# A nanobody against a DUF4440 domain-containing protein

The target was a DUF4440 domain-containing protein from unclassified Acidobacteriota.

Target sequence, possibly one domain of the protein: MLTAKRAAVASTLLILGFITGLGARLPGQGKRDPTLEQLAREFAAAYTARDASKVAAFYADRAVVMPPDMPMVQGRENIEAYYLQGFAQSEGTLRLQPMESVIAGSSAYEAGTSSLVSVRGTGESAGKYVVVYERVRNEWKIVYDIFNNDPPVSR

Starting nanobody (VHH) sequence: QVQLQQSGGGLVQAGGSLRLSCAASGRLSSKSAVGWFRQAPGKEREFVGGIVWSNGFTTYADSVRGRFTISRDDAKATVYLQMNSLKPEDTAVYYCATIPYSHVFRSSSYYDIWGQGTQVTVSS

The site comprised a target loop bearing Met70, Pro71 and Met72, and a helical stretch bearing Tyr82, Gln85, Ala88 and Gln89. From the nanobody's CDR3, Tyr101, Phe105 and Tyr110 gathered around the loop, His103 bridged loop and helix, and the Val104 backbone hydrogen-bonded to target Gln85. From CDR2, Phe57 lay along the helix and Asn55 hydrogen-bonded to target Gln89.

Every structure and binding effect described here was predicted by computation, not measured. Residues are numbered sequentially along each chain, not by an antibody scheme. Each trial mutated the best nanobody so far, called the reference, and was compared with it.

## CDR3 between the loop and the helix

In trial 1, Arg106 to Val was predicted to boost binding. The arginine had only grazed target Ala81, whereas valine settled against it. A compact nonpolar side chain was probably a better partner for alanine's methyl group than a long, flexible, charged one. Val106 entered the reference.

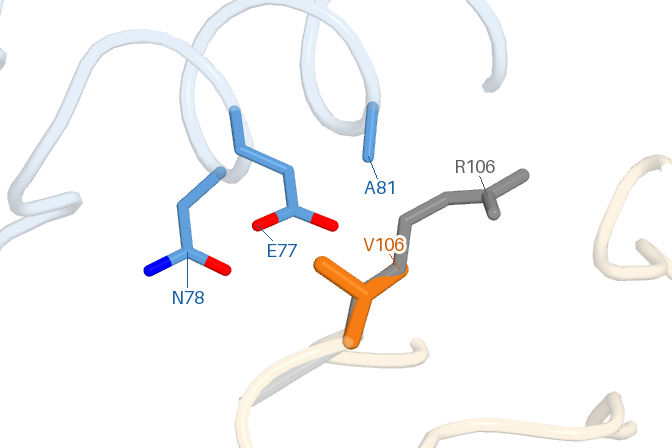
Arg106 to Val beside target Glu77, Asn78 and Ala81, with the old binder overlaid on the new pose, the old side chain gray, the new one orange and target residues blue. Each close-up shows one of several predicted models, with close polar atoms joined by dashes; the text counts only contacts that most of the models share.

Trial 2 changed His103 to Arg and came out far behind in the prediction. Histidine had fitted against target Met70, Tyr82 and Gln85, also hydrogen-bonding to the glutamine. The variant could not be placed reliably, perhaps because arginine was too long and too highly charged for this partly hydrophobic spot. His103 stayed.

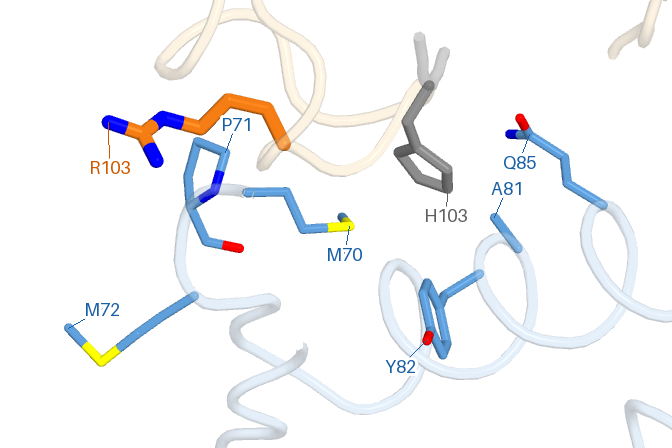
His103 to Arg near target Met70, Tyr82 and Gln85, with the variant overlaid on the earlier pose.

Phe105 to Leu, in trial 3, was predicted to be very harmful and was discarded. The ring had covered target Met70 and Pro71, and without it no dependable binding arrangement emerged. Since leucine is also hydrophobic, the position seemed to need the ring's shape or reach as well.

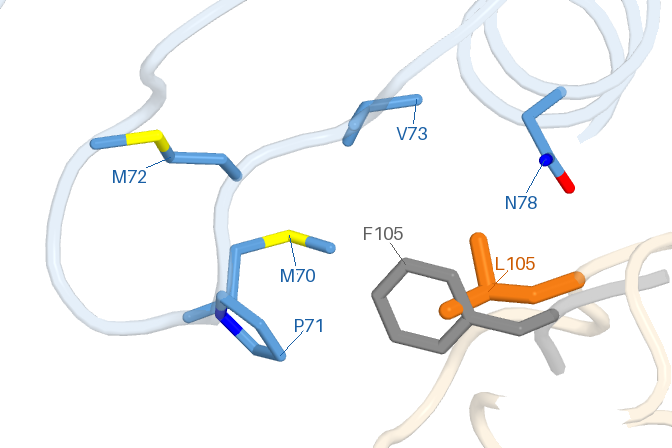
Phe105 to Leu beside target Met70, Pro71, Val73 and Asn78.

Trial 4 combined Tyr101 to Pro, Val106 to Ile and Ser107 to Asp, and the modelled interface deteriorated. The nanobody sat differently, with Ile106 against target Gln74 where Val106 had met Ala81. Tyr101's packing on target Met70 and Pro71 was lost, as was Ser107's hydrogen bond to target Asn78, and neither replacement found a stable partner. Proline may have reshaped CDR3, but the effects could not be separated. None of the mutations was kept.

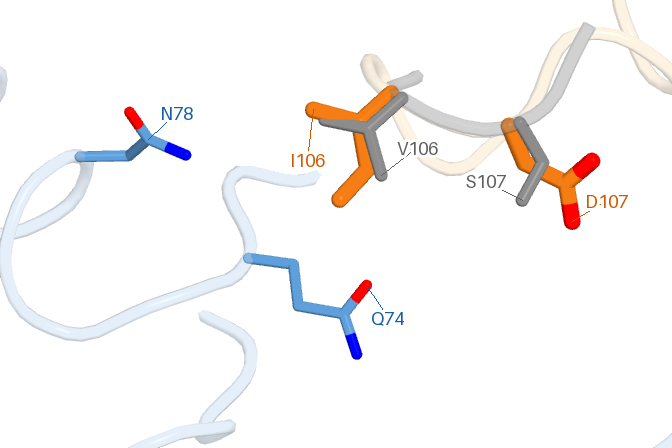
Val106 to Ile and Ser107 to Asp near target Gln74 and Asn78, with the old binder overlaid on the new pose.

In trial 5, Tyr101 to Ser was predicted to diminish binding greatly, leaving the reference unchanged. Tyrosine had rested on target Met70 and Pro71, while the variant had no well-defined placement. Aromatic rings pair well with methionine and proline, and serine presumably offered too little surface to substitute.

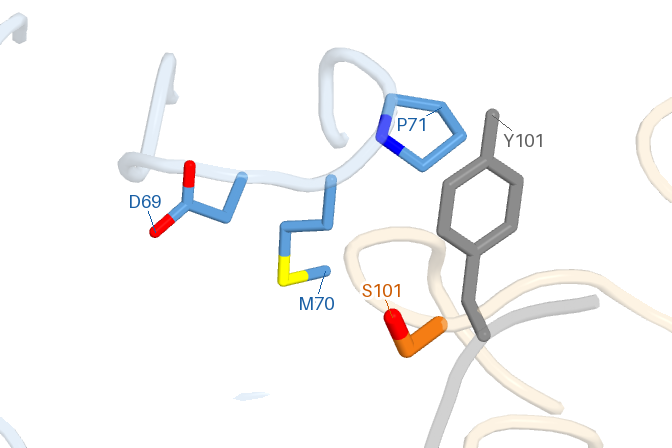
Tyr101 to Ser near target Asp69, Met70 and Pro71, with the variant overlaid on the earlier pose.

## The two ends of the helical stretch

Trial 6, Asn55 to Trp, fell far behind in the prediction and was dropped. Asparagine had hydrogen-bonded to target Gln89, and the tryptophan variant gave no trustworthy complex. Either the loss of that bond or the bulk of the indole ring could have been responsible.

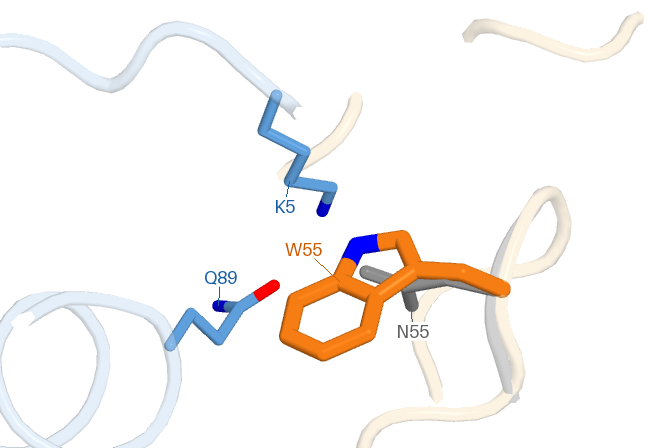
Asn55 to Trp with target Lys5 and Gln89, the variant overlaid on the earlier pose.

With Ser107 to Thr in trial 7, the modelled interface improved. Threonine preserved the hydrogen bond to target Asn78 and added packing against Glu77. Nearby, binder Phe105 reached target Val73 and the Val106 backbone bonded to Asn78, although binder Phe57 lost touch with target Gln89. The extra methyl group plausibly added surface and steadied CDR3 without sacrificing the hydroxyl. Thr107 was carried forward.

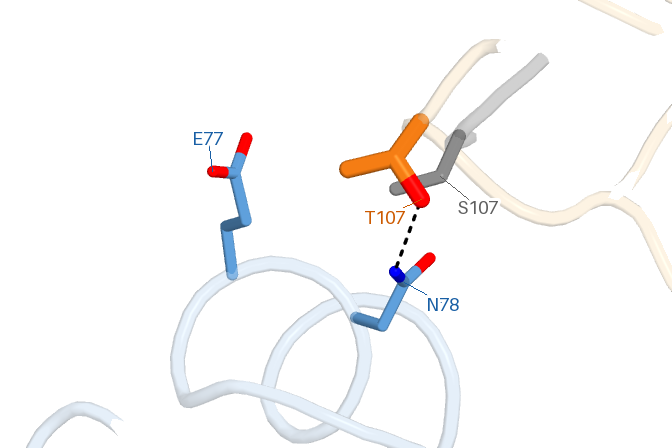
Ser107 to Thr beside target Glu77 and Asn78.

## The surface from Met70 to Gln85

Trial 8 brought together Phe57 to Ile, Phe105 to Leu and Tyr110 to Leu, a set predicted to be severely harmful. In the reference, Phe57 lay on target Gln85 and Ala88, Phe105 touched target Met70, Pro71, Val73 and Asn78, and Tyr110 hydrogen-bonded to the target backbone at Met72 and Gln74. The variant could not be positioned with confidence and was set aside. Given trial 3, Leu105 might have sufficed for the loss, so the cost of the other mutations remained uncertain.

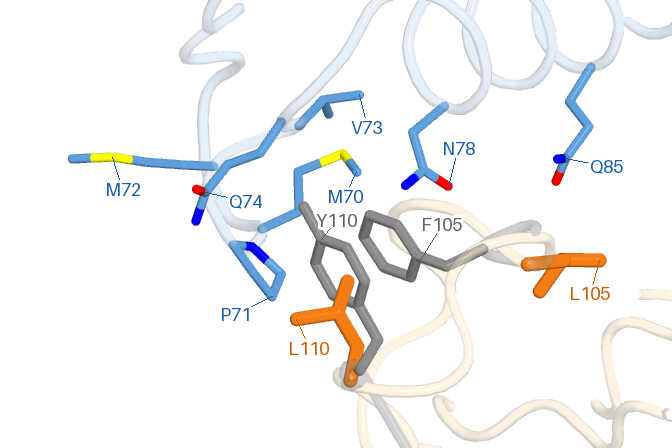
Tyr110 to Leu and Phe105 to Leu near target Met70 through Gln74 and Asn78, with the variant overlaid on the earlier pose.

Val104 to Ile, in trial 9, was predicted to be harmless but no real help. The backbone hydrogen bond to target Gln85 persisted, and the longer side chain now leaned on that residue too. This added contact brought no evident gain, and the reference kept valine.

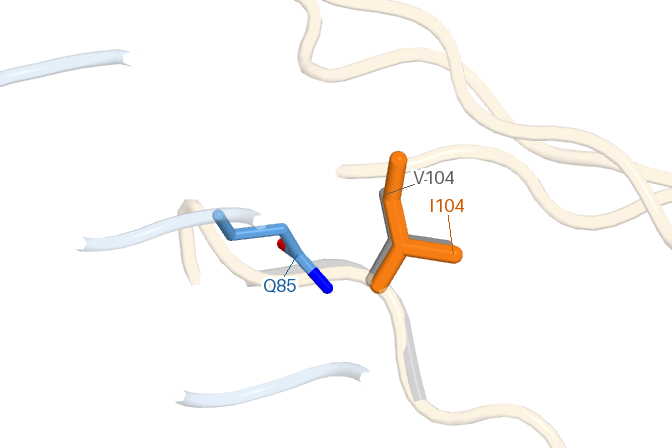
Val104 to Ile beside target Gln85.

Trial 10 joined Tyr101 to Trp, His103 to Ile and Val104 to Ile, and came out ahead in the prediction. Tyr101 had by then touched only target Pro71, whereas tryptophan spanned both Met70 and Pro71. Ile103 retained packing on target Met70 and Tyr82 but gave up histidine's contacts with Gln85, which Ile104 engaged as in trial 9. Binder Phe105 lost contact with Pro71.

Because Ile104 alone had made little difference, broader nonpolar coverage around Met70 was a plausible explanation, though no single mutation could be credited. All three entered the reference.

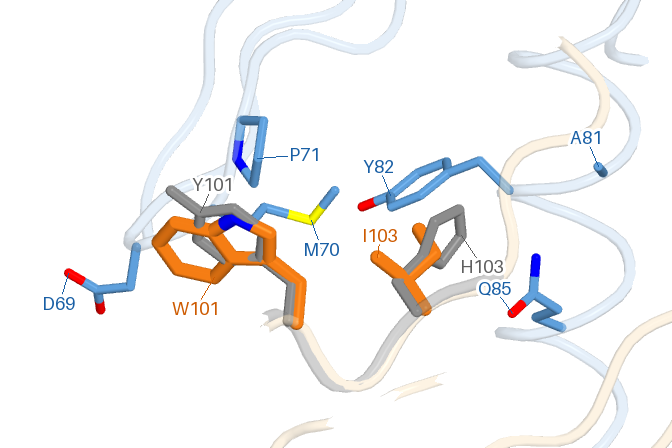
His103 to Ile and Tyr101 to Trp near target Met70, Pro71, Tyr82 and Gln85.

In trial 11, Phe57 to Ile, Ile104 to Phe and Thr107 to Gly were together predicted to diminish binding sharply. Residue 57 shifted from target Gln85 and Ala88 to Ala88 and Gln89. Phe104 kept the contacts with Gln85, which binder Ile103 now also touched. Gly107 bonded to target Asn78 through its backbone but lost threonine's packing on Glu77. Removing that packing or the ring at 57 may have mattered, but this trial could not apportion the loss. The reference stood.

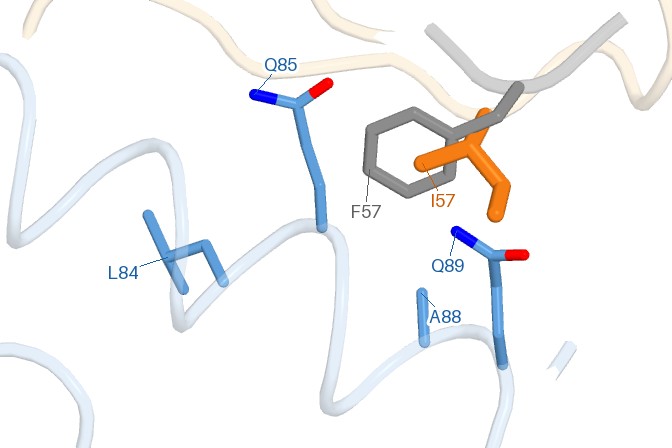
Phe57 to Ile beside target Leu84, Gln85, Ala88 and Gln89.

Under trial 12's mutations, Ile103 to His, Phe105 to Trp and Val106 to Leu, the modelled interface deteriorated badly. Ile103 had met target Met70 and Tyr82, Phe105 had met Val73 and Asn78, and Val106 had met Glu77 and Asn78. The variant had no reliable placement and was rejected. Histidine had been accommodated earlier, so crowding by the larger residues at 105 and 106 was a reasonable but unproven explanation.

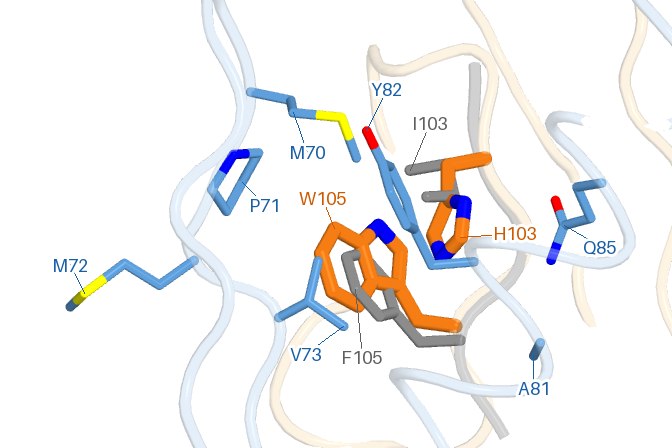
Phe105 to Trp and Ile103 to His near target Met70, Pro71, Val73 and Tyr82.

## Around Glu77 and Asn78

Trial 13 changed Thr107 to Asn, which was predicted to be highly harmful and was not retained. Threonine's packing on target Glu77 and hydrogen bond to Asn78 gave way to a glancing contact with Asn78. A new contact between binder Phe57 and target Leu84 did not compensate. Polarity alone appeared insufficient, perhaps because the amide placed its bonding atoms differently from a short hydroxyl side chain.

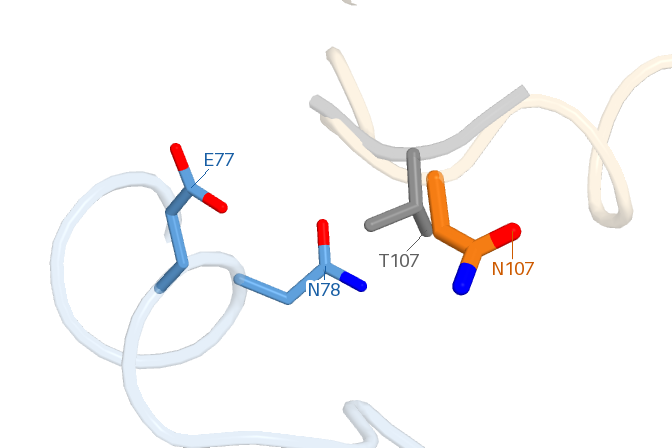
Thr107 to Asn beside target Glu77 and Asn78.

Ile104 to Phe, Val106 to Thr and Thr107 to Arg left trial 14 far behind in the prediction. The original residues had held target Gln85, Glu77 and Asn78 through packing and hydrogen bonds, and no convincing complex emerged without them. Added bulk at 104, polarity at 106 or a long charged chain at 107 could each have contributed. Any attraction between arginine and Glu77 did not rescue the combination, and the reference remained.

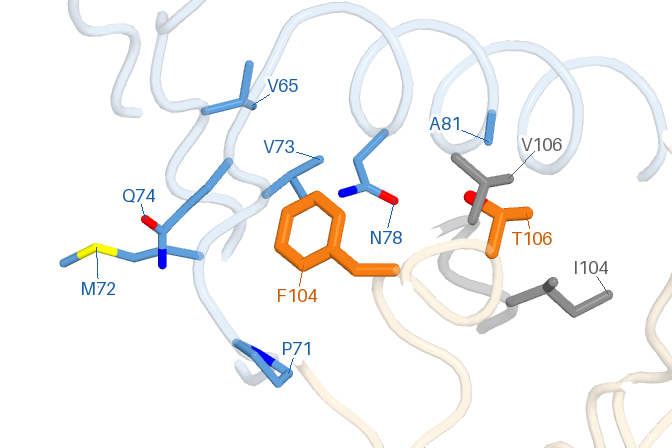
Ile104 to Phe and Val106 to Thr with target Val73, Gln74, Asn78 and Ala81, the variant overlaid on the earlier pose.

In trial 15, Thr107 to Gly was predicted to diminish binding greatly, so threonine stayed. Glycine merely brushed target Asn78, losing both the hydrogen bond and the packing on Glu77, and it may also have loosened CDR3. This mutation alone could therefore have accounted for trial 11, leaving the effects of Ile57 and Phe104 unresolved.

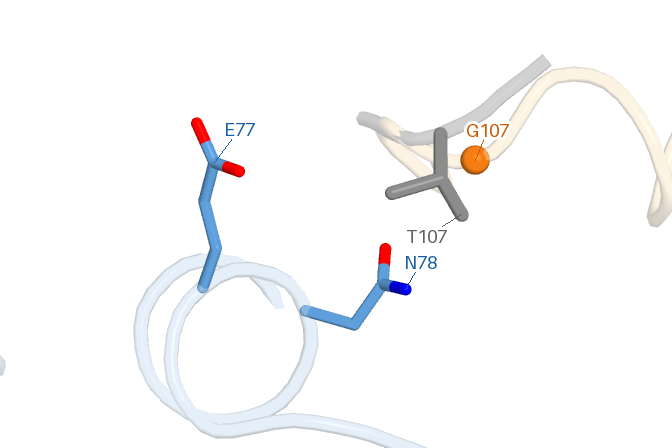
Thr107 to Gly beside target Glu77 and Asn78.

## The interface as a whole

The best design was that of trial 10, which came out far ahead of the start in the prediction and had a confidently modelled interface. It carried Tyr101 to Trp, His103 to Ile, Val104 to Ile, Arg106 to Val and Ser107 to Thr.

Final nanobody sequence: QVQLQQSGGGLVQAGGSLRLSCAASGRLSSKSAVGWFRQAPGKEREFVGGIVWSNGFTTYADSVRGRFTISRDDAKATVYLQMNSLKPEDTAVYYCATIPWSIIFVTSSYYDIWGQGTQVTVSS

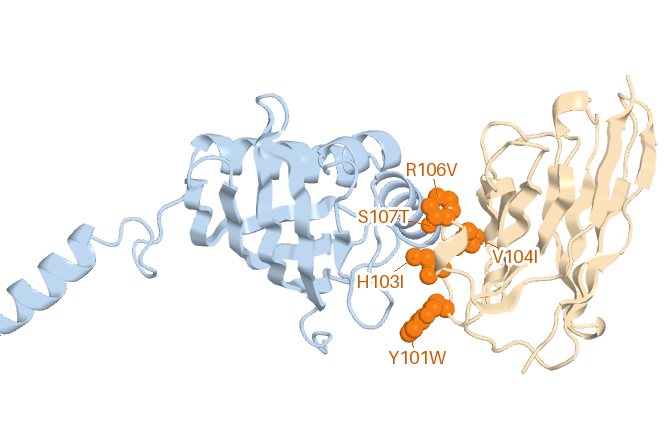
The whole final complex, with the target pale blue, the binder pale orange and the side chains that differ from the start as orange spheres.

Around the target loop, the predictions favored aromatic and nonpolar CDR3 side chains: a broad ring at 101 over Met70 and Pro71, isoleucine at 103 against Met70 and Tyr82 (where histidine also fitted), and phenylalanine at 105 against Val73 and Asn78. Binder Tyr110 supplied hydrogen bonds to the loop's backbone and Phe57 covered target Gln85 and Ala88, although neither was varied alone.

Along the helix, they favored compact, beta-branched residues. Valine or isoleucine served at 104, whose backbone bonded to target Gln85. Valine at 106 and threonine at 107 fitted against target Glu77 and Asn78, with threonine providing both packing and a hydrogen bond.

The predictions argued most directly against serine at 101, arginine at 103, leucine at 105, asparagine or glycine at 107, and tryptophan at 55. Overall, they favored keeping rings against the target loop and short, branched side chains at the start of the helix.